User: The target is a cupin from an unclassified Flavobacterium.
Target sequence: MQTVVHTAKLLRNEKEVPKSIAHIIIEIVEYVPHSIARKTIIENENNSLTAVSFDEGEIFCEKTTEYDTYIQVIDGNADLTMGKKDIKLKLGESIIIPENTLFCFIANEPFKVTITIIKNSI
Starting nanobody, numbered sequentially: EVQLVESGGGLVQPGGSLRLSCAASDYDIGKLLVGWYRQAPGKGREFVAAIDTDGDTVYADSVKGRFTISRDNSKNTVYLQMNSLRAEDTAVYYCAAKREGAYTFDYWGQGTQVTVSS

Backbone model:
Amino acid sequence: MQTVVHTAKLLRNEKEVPKSIAHIIIEIVEYVPHSIARKTIIENENNSLTAVSFDEGEIFCEKTTEYDTYIQVIDGNADLTMGKKDIKLKLGESIIIPENTLFCFIANEPFKVTITIIKNSI
Amino acid sequence: EVQLVESGGGLVQPGGSLRLSCAASDYDIGKLLVGWYRQAPGKGREFVAAIDTDGDTVYADSVKGRFTISRDNSKNTVYLQMNSLRAEDTAVYYCAAKREGAYTFDYWGQGTQVTVSS
């Protein structure tokens, strides 16, 4: 029996994108084989906006803690499972994942999202 | 270092049930987000179910209503109860875990075979 080697690889670039320059959103992060790649767009103590790419077969599960998470698909199609729901998000679609919610993305095909977290609601 | 060992796989008839176990050693499974994944020959890895440290669960659409993930921290074990099994559930099942705050699942078991004959 041949064992499949599972290597989840996260490639992070924490340097913010340059200010005062227009960016093509889907080019901020690239697909990397067998990897999840993450690029910070803008971040401070209370908020973050990142671009994340998922190669086919990658799985990401996380529980939002005390703040909502906004996710927008910028390339491809994303399969999202949260709570009791399965949701397919197409390019240009977005969703707010409530605080304290376990969610998983499953990359049945490559996709890119932006992820926005706002910690201190007004 | 976290070590995970799956057990409970086997051969079962369509409509049957199996319970898979994922036992952790050298770490408190209560501090881990644990998931079950499966891979059939020639297919990509497929998410099955996950359970977090608070006991909240998520399931893939293909198994919803038939599979139940649970945890028993006193036995340092996570379970996958699989009911109403179908031929398409045939796969090697892996448990995997990540610590809170980690981005990726860094700990994987060796897998246990589930075969549903039809």

Expert: All structures and binding changes here are computed predictions, not laboratory measurements.

User: What does Asp54Ser + Phe105Tyr do to the nanobody?

Expert: The start has no reliable docking, so the old contacts are unknown. The candidate ranks about level, and the start remains the parent. Ser54 in CDR2 hydrogen-bonds to target Lys63 and Tyr105 in CDR3 meets target Cys61, to no evident benefit.

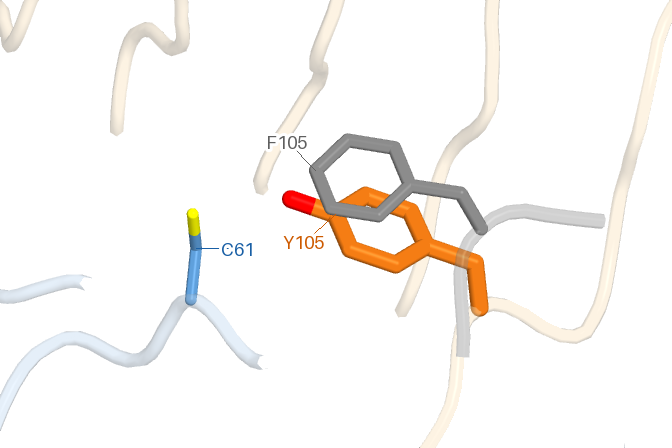
Phe105Tyr beside target Cys61, with the old side chain gray, the new one orange and target residues blue. These views use one predicted model apiece and draw its polar contacts as dashes; the text follows the consensus of the predictions, so the two can differ.

User: And Leu33Ile + Phe105Ala?

Expert: Again, neither old residue has known contacts. The predicted effect is large and positive, making this the parent. Ile33 in CDR1 rests against target Glu62 and Lys63, while Ala105 grazes target Ala8. A better fit at 33 or less bulk at 105 could be responsible.

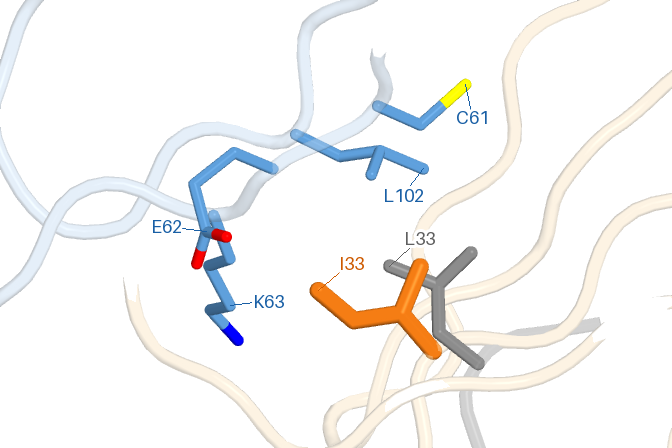
Leu33Ile with target Cys61, Glu62, Lys63 and Leu102.

User: What about Gly101Asp?

Expert: Gly101 in CDR3 hydrogen-bonds through its backbone to target Glu62. This candidate ranks far lower, with no dependable binding mode. Aspartate probably brings repulsion beside the glutamate and restricts a flexible backbone.

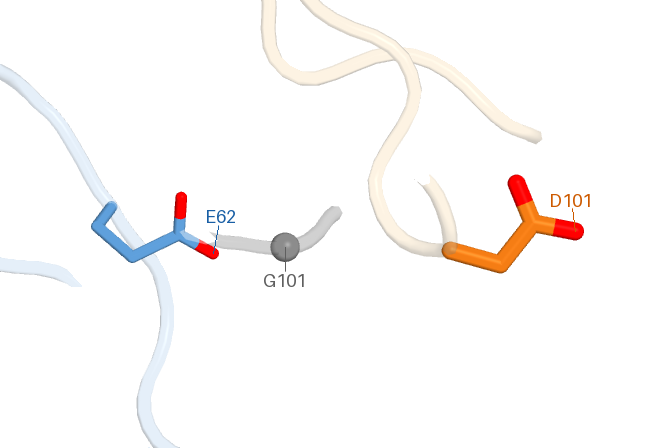
Gly101Asp overlaid on the parent's pose, beside target Glu62.

User: How does Glu100Arg fare?

Expert: Glu100 in CDR3 lies against target Lys63. The ranking is essentially unchanged, so the parent stays. Arg100 keeps that contact and hydrogen-bonds to target Asn100 and the Thr64 backbone, while binder Asp56 gains a salt bridge to Lys63. Extra polar contacts need not bring a gain.

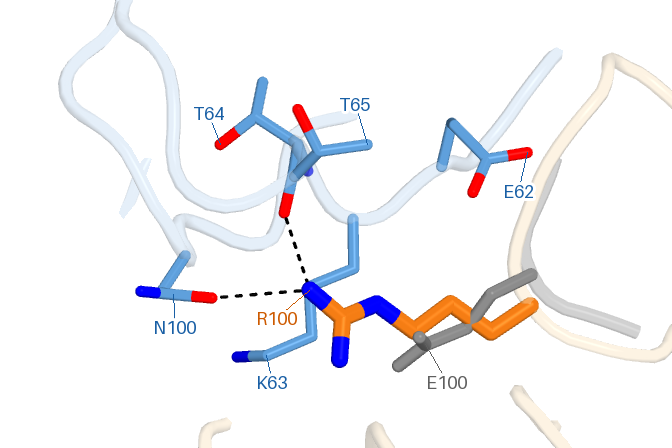
Glu100Arg with target Lys63, Thr64 and Asn100.

User: What happens with Gly101Tyr?

Expert: This replaces the glycine bonded to target Glu62 again. The predicted effect is strongly negative, and the docking becomes uncertain. Since an uncharged residue also fares poorly, limited room or a need for glycine's flexibility seems likely.

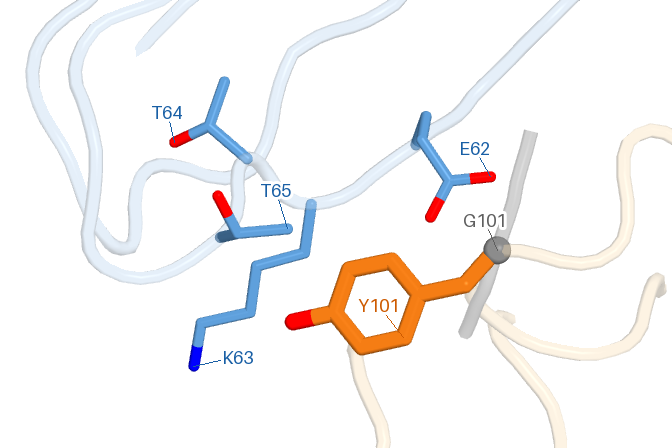
Gly101Tyr with target Glu62, Lys63, Thr64 and Thr65.

User: And Ala50Val + Glu100Arg + Ala102Tyr?

Expert: Ala50 in CDR2 only brushes target Cys61, Leu102 and Cys104. Glu100 touches target Lys63, and Ala102 in CDR3 hardly reaches target Glu62. The candidate ranks higher and becomes the parent.

Val50 now sits snugly against the residues alanine brushed, and Tyr102 covers target Phe60, Glu62, Phe103 and Ile117. Arg100 bonds to the target's Thr64 backbone, and binder Asp56 engages target Lys63 and Leu102, though binder Val58 loses target Met82. Arg100 alone was neutral, so fuller hydrophobic packing at 50, 102 or both plausibly explains the gain.

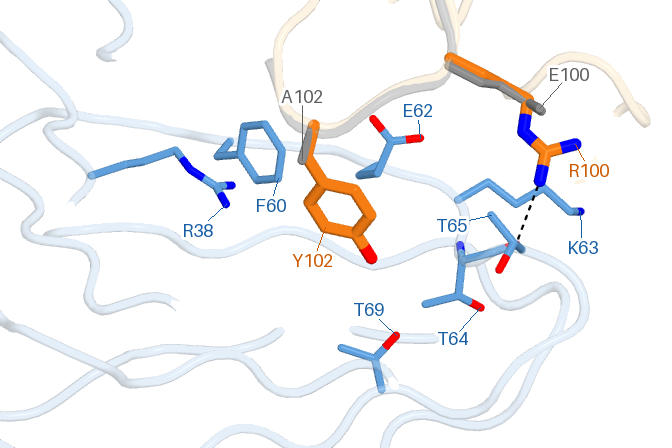
Ala102Tyr and Glu100Arg with target Arg38, Phe60, Glu62, Lys63 and Thr64.

User: What comes of Ile33Asn + Ala105Ser + Tyr107Phe?

Expert: Ile33 leans on target Glu62, while Ala105 and Tyr107 in CDR3 make no lasting contact. The ranking falls sharply, and no trustworthy pose remains. A polar residue at 33 may spoil the packing, but that substitution is not isolated.

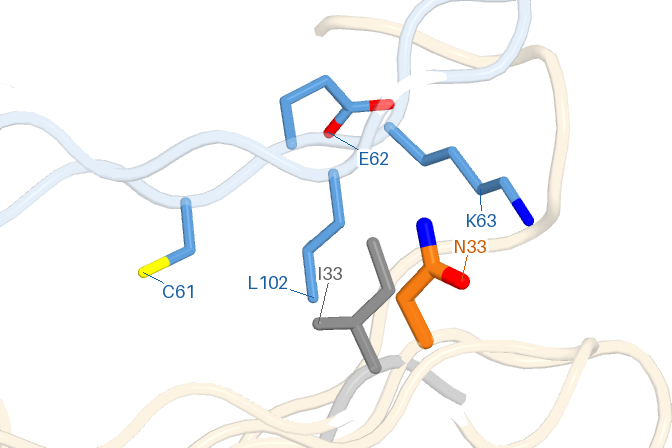
Ile33Asn with target Cys61, Glu62, Lys63 and Leu102.

User: How about Asp56Asn + Tyr59Thr?

Expert: In CDR2, Asp56 forms a salt bridge with target Lys63 and touches target Leu102, while Tyr59 skims target Thr81. The predicted effect is negative. Asn56 only grazes its partners, and Thr59 has no stable contact. Losing the charge pair is the likelier cause.

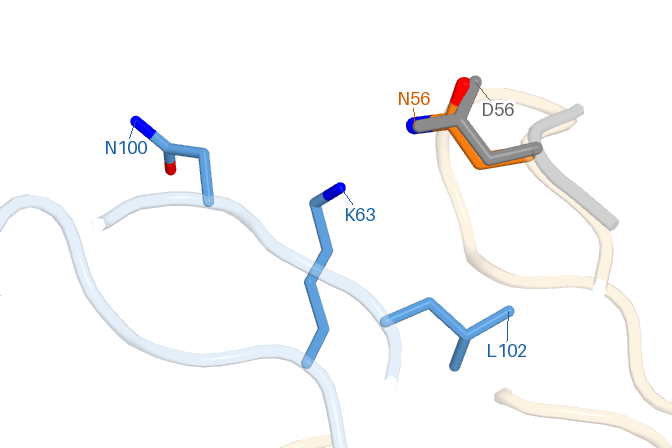
Asp56Asn with target Lys63, Asn100 and Leu102.

User: What does Asp52Tyr + Lys98Leu + Ala105Arg do?

Expert: Asp52 in CDR2 pairs with target Lys63 and touches target Leu102. Lys98 in CDR3 pairs with target Glu62, and Ala105 has no steady partner. This ranks much lower, without a settled pose. Removing both salt bridges could explain it, as could the added bulk.

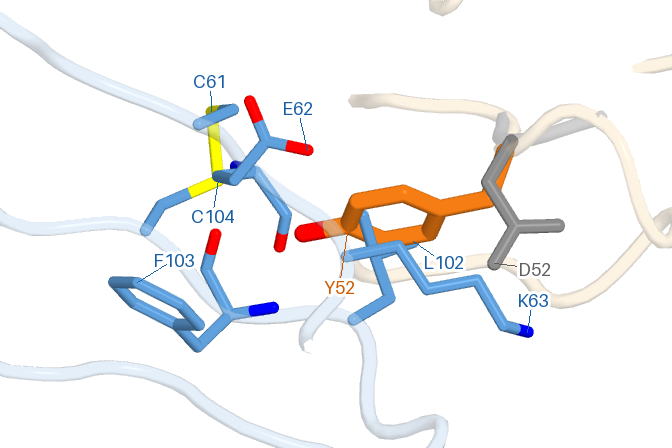
Asp52Tyr overlaid on the parent's pose, near target Lys63 and Leu102.

User: And Val58His?

Expert: Val58 in CDR2 sits against target Thr81 and Leu102. The candidate ranks lower. His58 hydrogen-bonds to Thr81 but leaves Leu102, and binder Phe47 and Val50 lose target Cys61 and Cys104, respectively. Although binder Arg100 gains a bond to the target's Lys63 backbone, the lost hydrophobic packing apparently matters more.

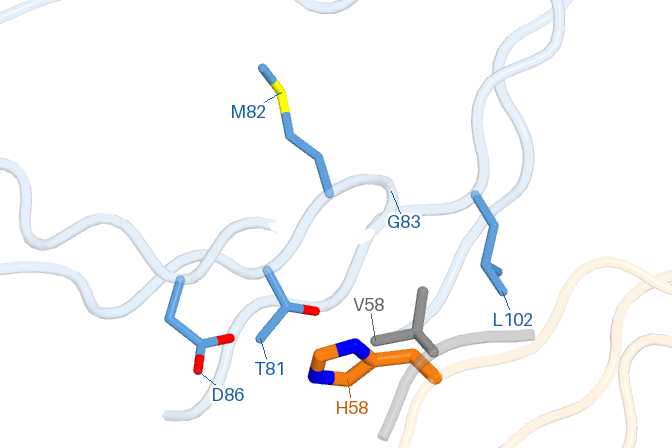
Val58His with target Thr81, Met82, Gly83 and Leu102.

User: What about Asp52Asn + Arg100Glu + Asp106Glu?

Expert: Asp52 holds target Lys63 and Leu102, Arg100 contacts target Lys63 and the Thr64 backbone, and Asp106 in CDR3 just reaches target Ala8. The predicted effect is heavily negative, leaving the docking unresolved. An earlier parent tolerated Glu100, so suspicion falls mainly on neutralizing Asp52.

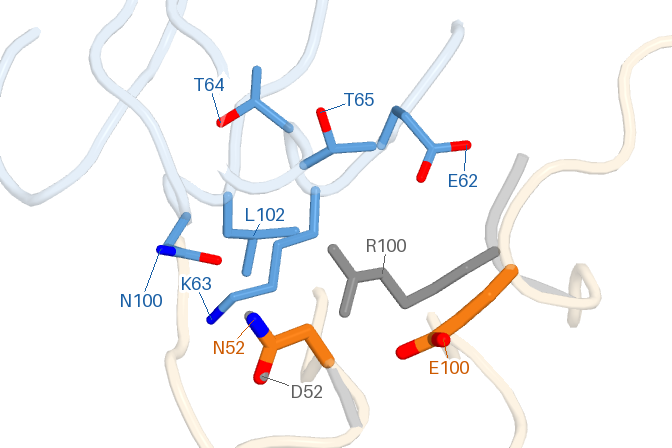
Arg100Glu and Asp52Asn overlaid on the parent's pose, near target Lys63, Thr64 and Leu102.

User: How does Gly101Asp + Ala105Leu compare?

Expert: Gly101 bonds to target Glu62, and Ala105 makes no regular contact. The candidate ranks far below the parent and has no reliable placement. Asp101 alone did similar damage earlier, so little can be concluded about Leu105.

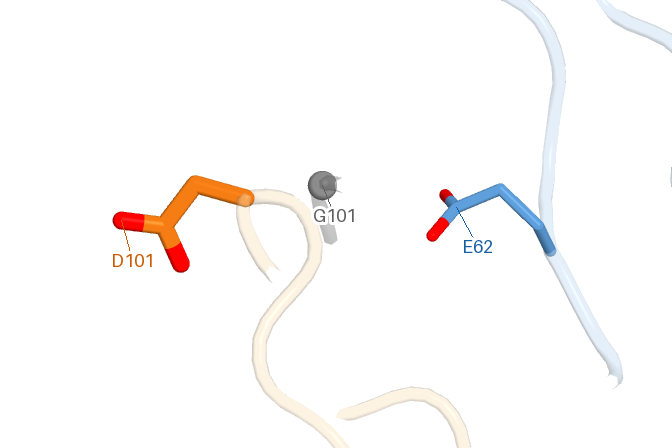
Gly101Asp overlaid on the parent's pose, next to target Glu62.

User: And Asp52Tyr by itself?

Expert: Asp52 supplies a salt bridge to target Lys63 and packing against target Leu102. The predicted effect is large and negative, with no convincing pose. This substitution therefore suffices for a drop like that of the earlier combination containing it. The site probably needs a compact acid.

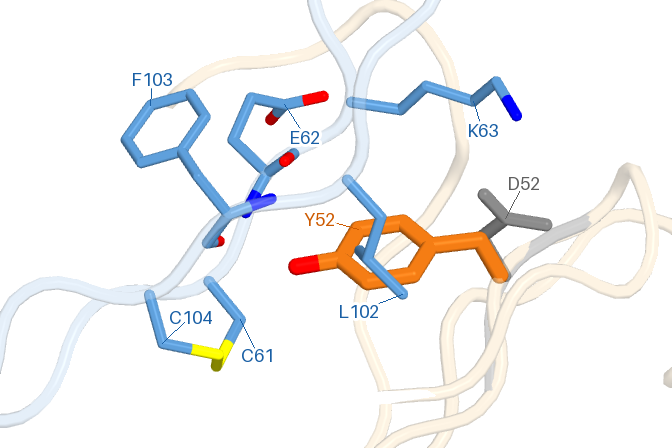
Asp52Tyr overlaid on the parent's pose, with target Cys61, Lys63, Leu102 and Cys104.

User: What does Val58Leu do?

Expert: Val58 touches target Thr81 and Leu102. The candidate ranks higher and takes over as parent. Leu58 keeps both and extends to target Met82, Gly83 and Phe103, while binder Arg100 gains a bond to the target's Lys63 backbone. Leucine seems to fill this largely nonpolar patch better than shorter valine or polar histidine.

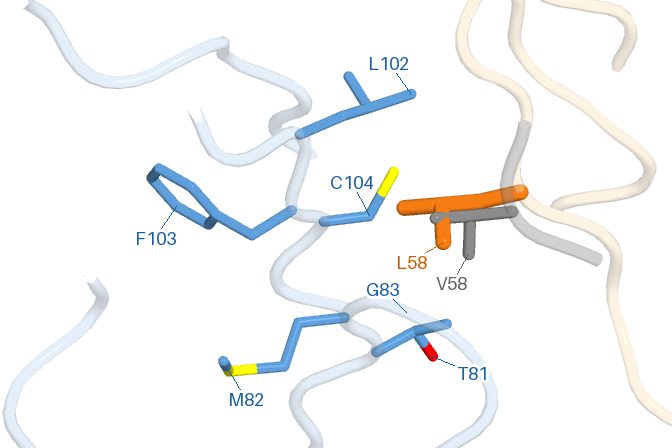
Val58Leu with target Thr81, Met82, Gly83, Leu102 and Phe103.

User: What about Ile33Leu + Val50Ala + Leu58Val?

Expert: Ile33 meets target Glu62, Val50 meets target Cys61, Leu102 and Cys104, and Leu58 spans the patch from target Thr81 to Phe103. These reversions rank far lower.

Leu33 still touches Glu62, but Ala50 scarcely reaches its partners and Val58 loses Phe103. Binder Asp56 also leaves target Leu102, while binder Lys64 gains a bond to the target's Lys84 backbone. Thinner hydrophobic packing is the likely cost, though the contacts cannot rule out a role for 33.

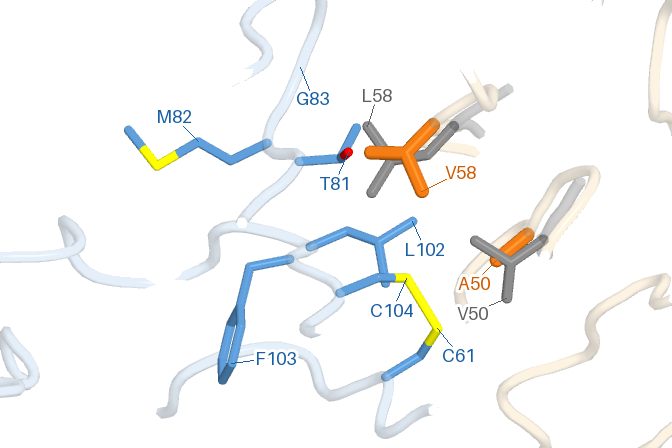
Leu58Val and Val50Ala with target Cys61, Thr81, Leu102, Phe103 and Cys104.

User: And Ile33Thr + Tyr59Phe?

Expert: Ile33 rests on target Glu62, and Tyr59 lightly touches target Thr81. The predicted effect is negative. Phe59 keeps its faint contact, but Thr33 has no consistent partner. Binder Asp52 loses its packing against target Lys63, and binder Arg100 its bond to that residue's backbone. Isoleucine may help seat the neighboring loops.

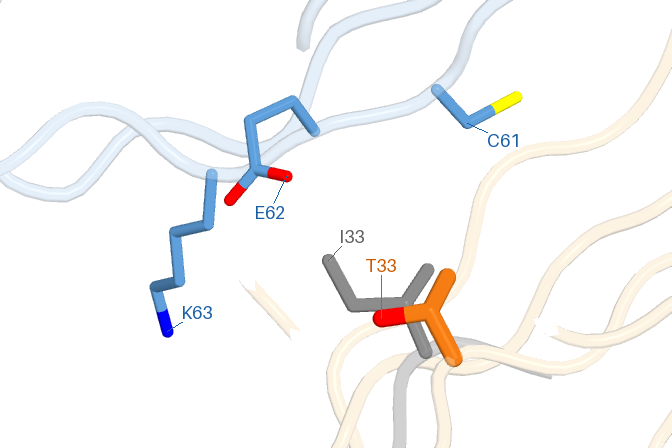
Ile33Thr with target Cys61, Glu62 and Lys63.

User: How does Gly101Asp fare in this parent?

Expert: Gly101 still makes its backbone bond to target Glu62. The candidate ranks lower, though less drastically than before. The pose survives, but Asp101 only grazes Glu62 and binder Tyr102 loses target Ile115, while binder Arg45 gains contacts with target His6. The improved interface may cushion a substitution that remains unfavorable.

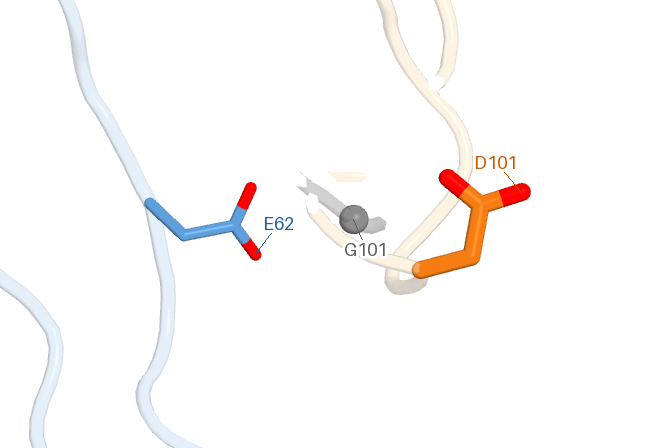
Gly101Asp beside target Glu62.

User: What happens with Ile33Val + Tyr102Arg?

Expert: Ile33 contacts target Glu62. Tyr102 makes a backbone hydrogen bond with target Arg38 and lies across target Phe60, Glu62, Phe103, Ile115 and Ile117. The ranking drops steeply.

Val33 merely brushes target Lys63 and Leu102, and Arg102 retains only a faint touch on Glu62. Binder Asp56 loses target Leu102 and binder Arg100 its bond to the target's Lys63 backbone, though binder Lys98 gains one to the target's Cys61 backbone. Arginine is probably a poor replacement for a ring on this hydrophobic surface, but Val33 may contribute.

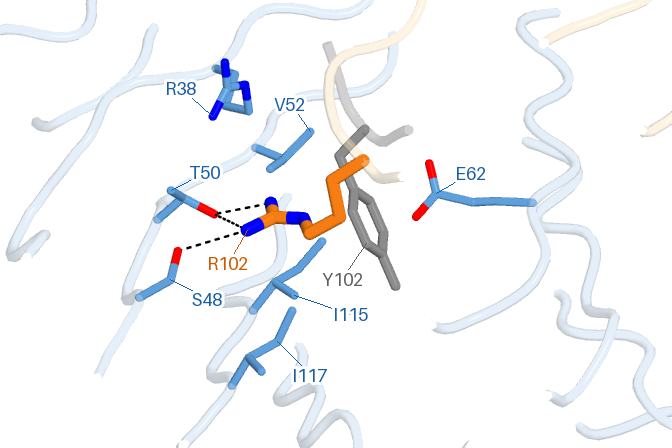
Ile33Val's companion substitution, Tyr102Arg, with target Arg38, Glu62, Ile115 and Ile117.

User: Which design is best overall, and what does this target want?

Expert: The Val58Leu candidate is best, carrying Leu33Ile + Ala50Val + Val58Leu + Glu100Arg + Ala102Tyr + Phe105Ala. It ranks far above the start, with a confidently predicted interface.
Its sequence: EVQLVESGGGLVQPGGSLRLSCAASDYDIGKLIVGWYRQAPGKGREFVAVIDTDGDTLYADSVKGRFTISRDNSKNTVYLQMNSLRAEDTAVYYCAAKRRGYYTADYWGQGTQVTVSS

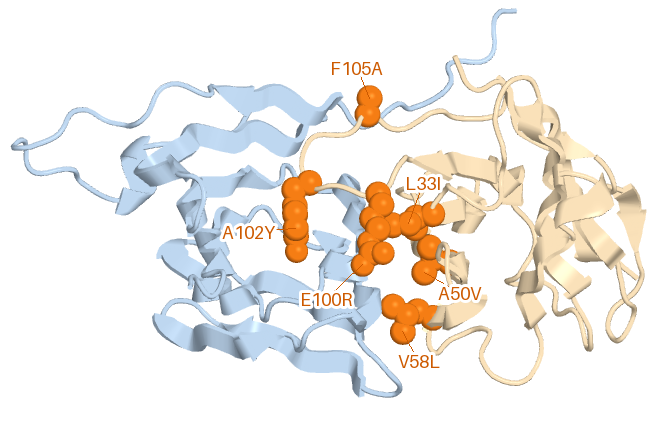
The final complex, with the target pale blue, the binder pale orange and side chains that differ from the start as orange spheres.

The predictions favor charge pairing with the target strand bearing Glu62 and Lys63. Binder Asp52, Asp54 and Asp56 gather around Lys63, while binder Lys98 and the Gly101 backbone hold Glu62.

They also favor well-filled hydrophobic surfaces nearby: binder Val50 on target Cys61, Leu102 and Cys104, binder Leu58 on target Met82, Leu102 and Phe103, and binder Tyr102 on target Phe60, Ile115 and Ile117. Isoleucine at binder 33 and alanine at 105 belong to the best designs, though neither was tested alone. Framework residues Tyr37, Arg45, Phe47 and Trp108 add contacts but were never varied.

The clearest things to avoid in the binder are aspartate or tyrosine at 101, tyrosine at 52 and histidine at 58. Combined substitutions also argue against neutralizing Asp52 or Asp56, shrinking 50, putting smaller or polar residues at 33, and placing arginine at 102.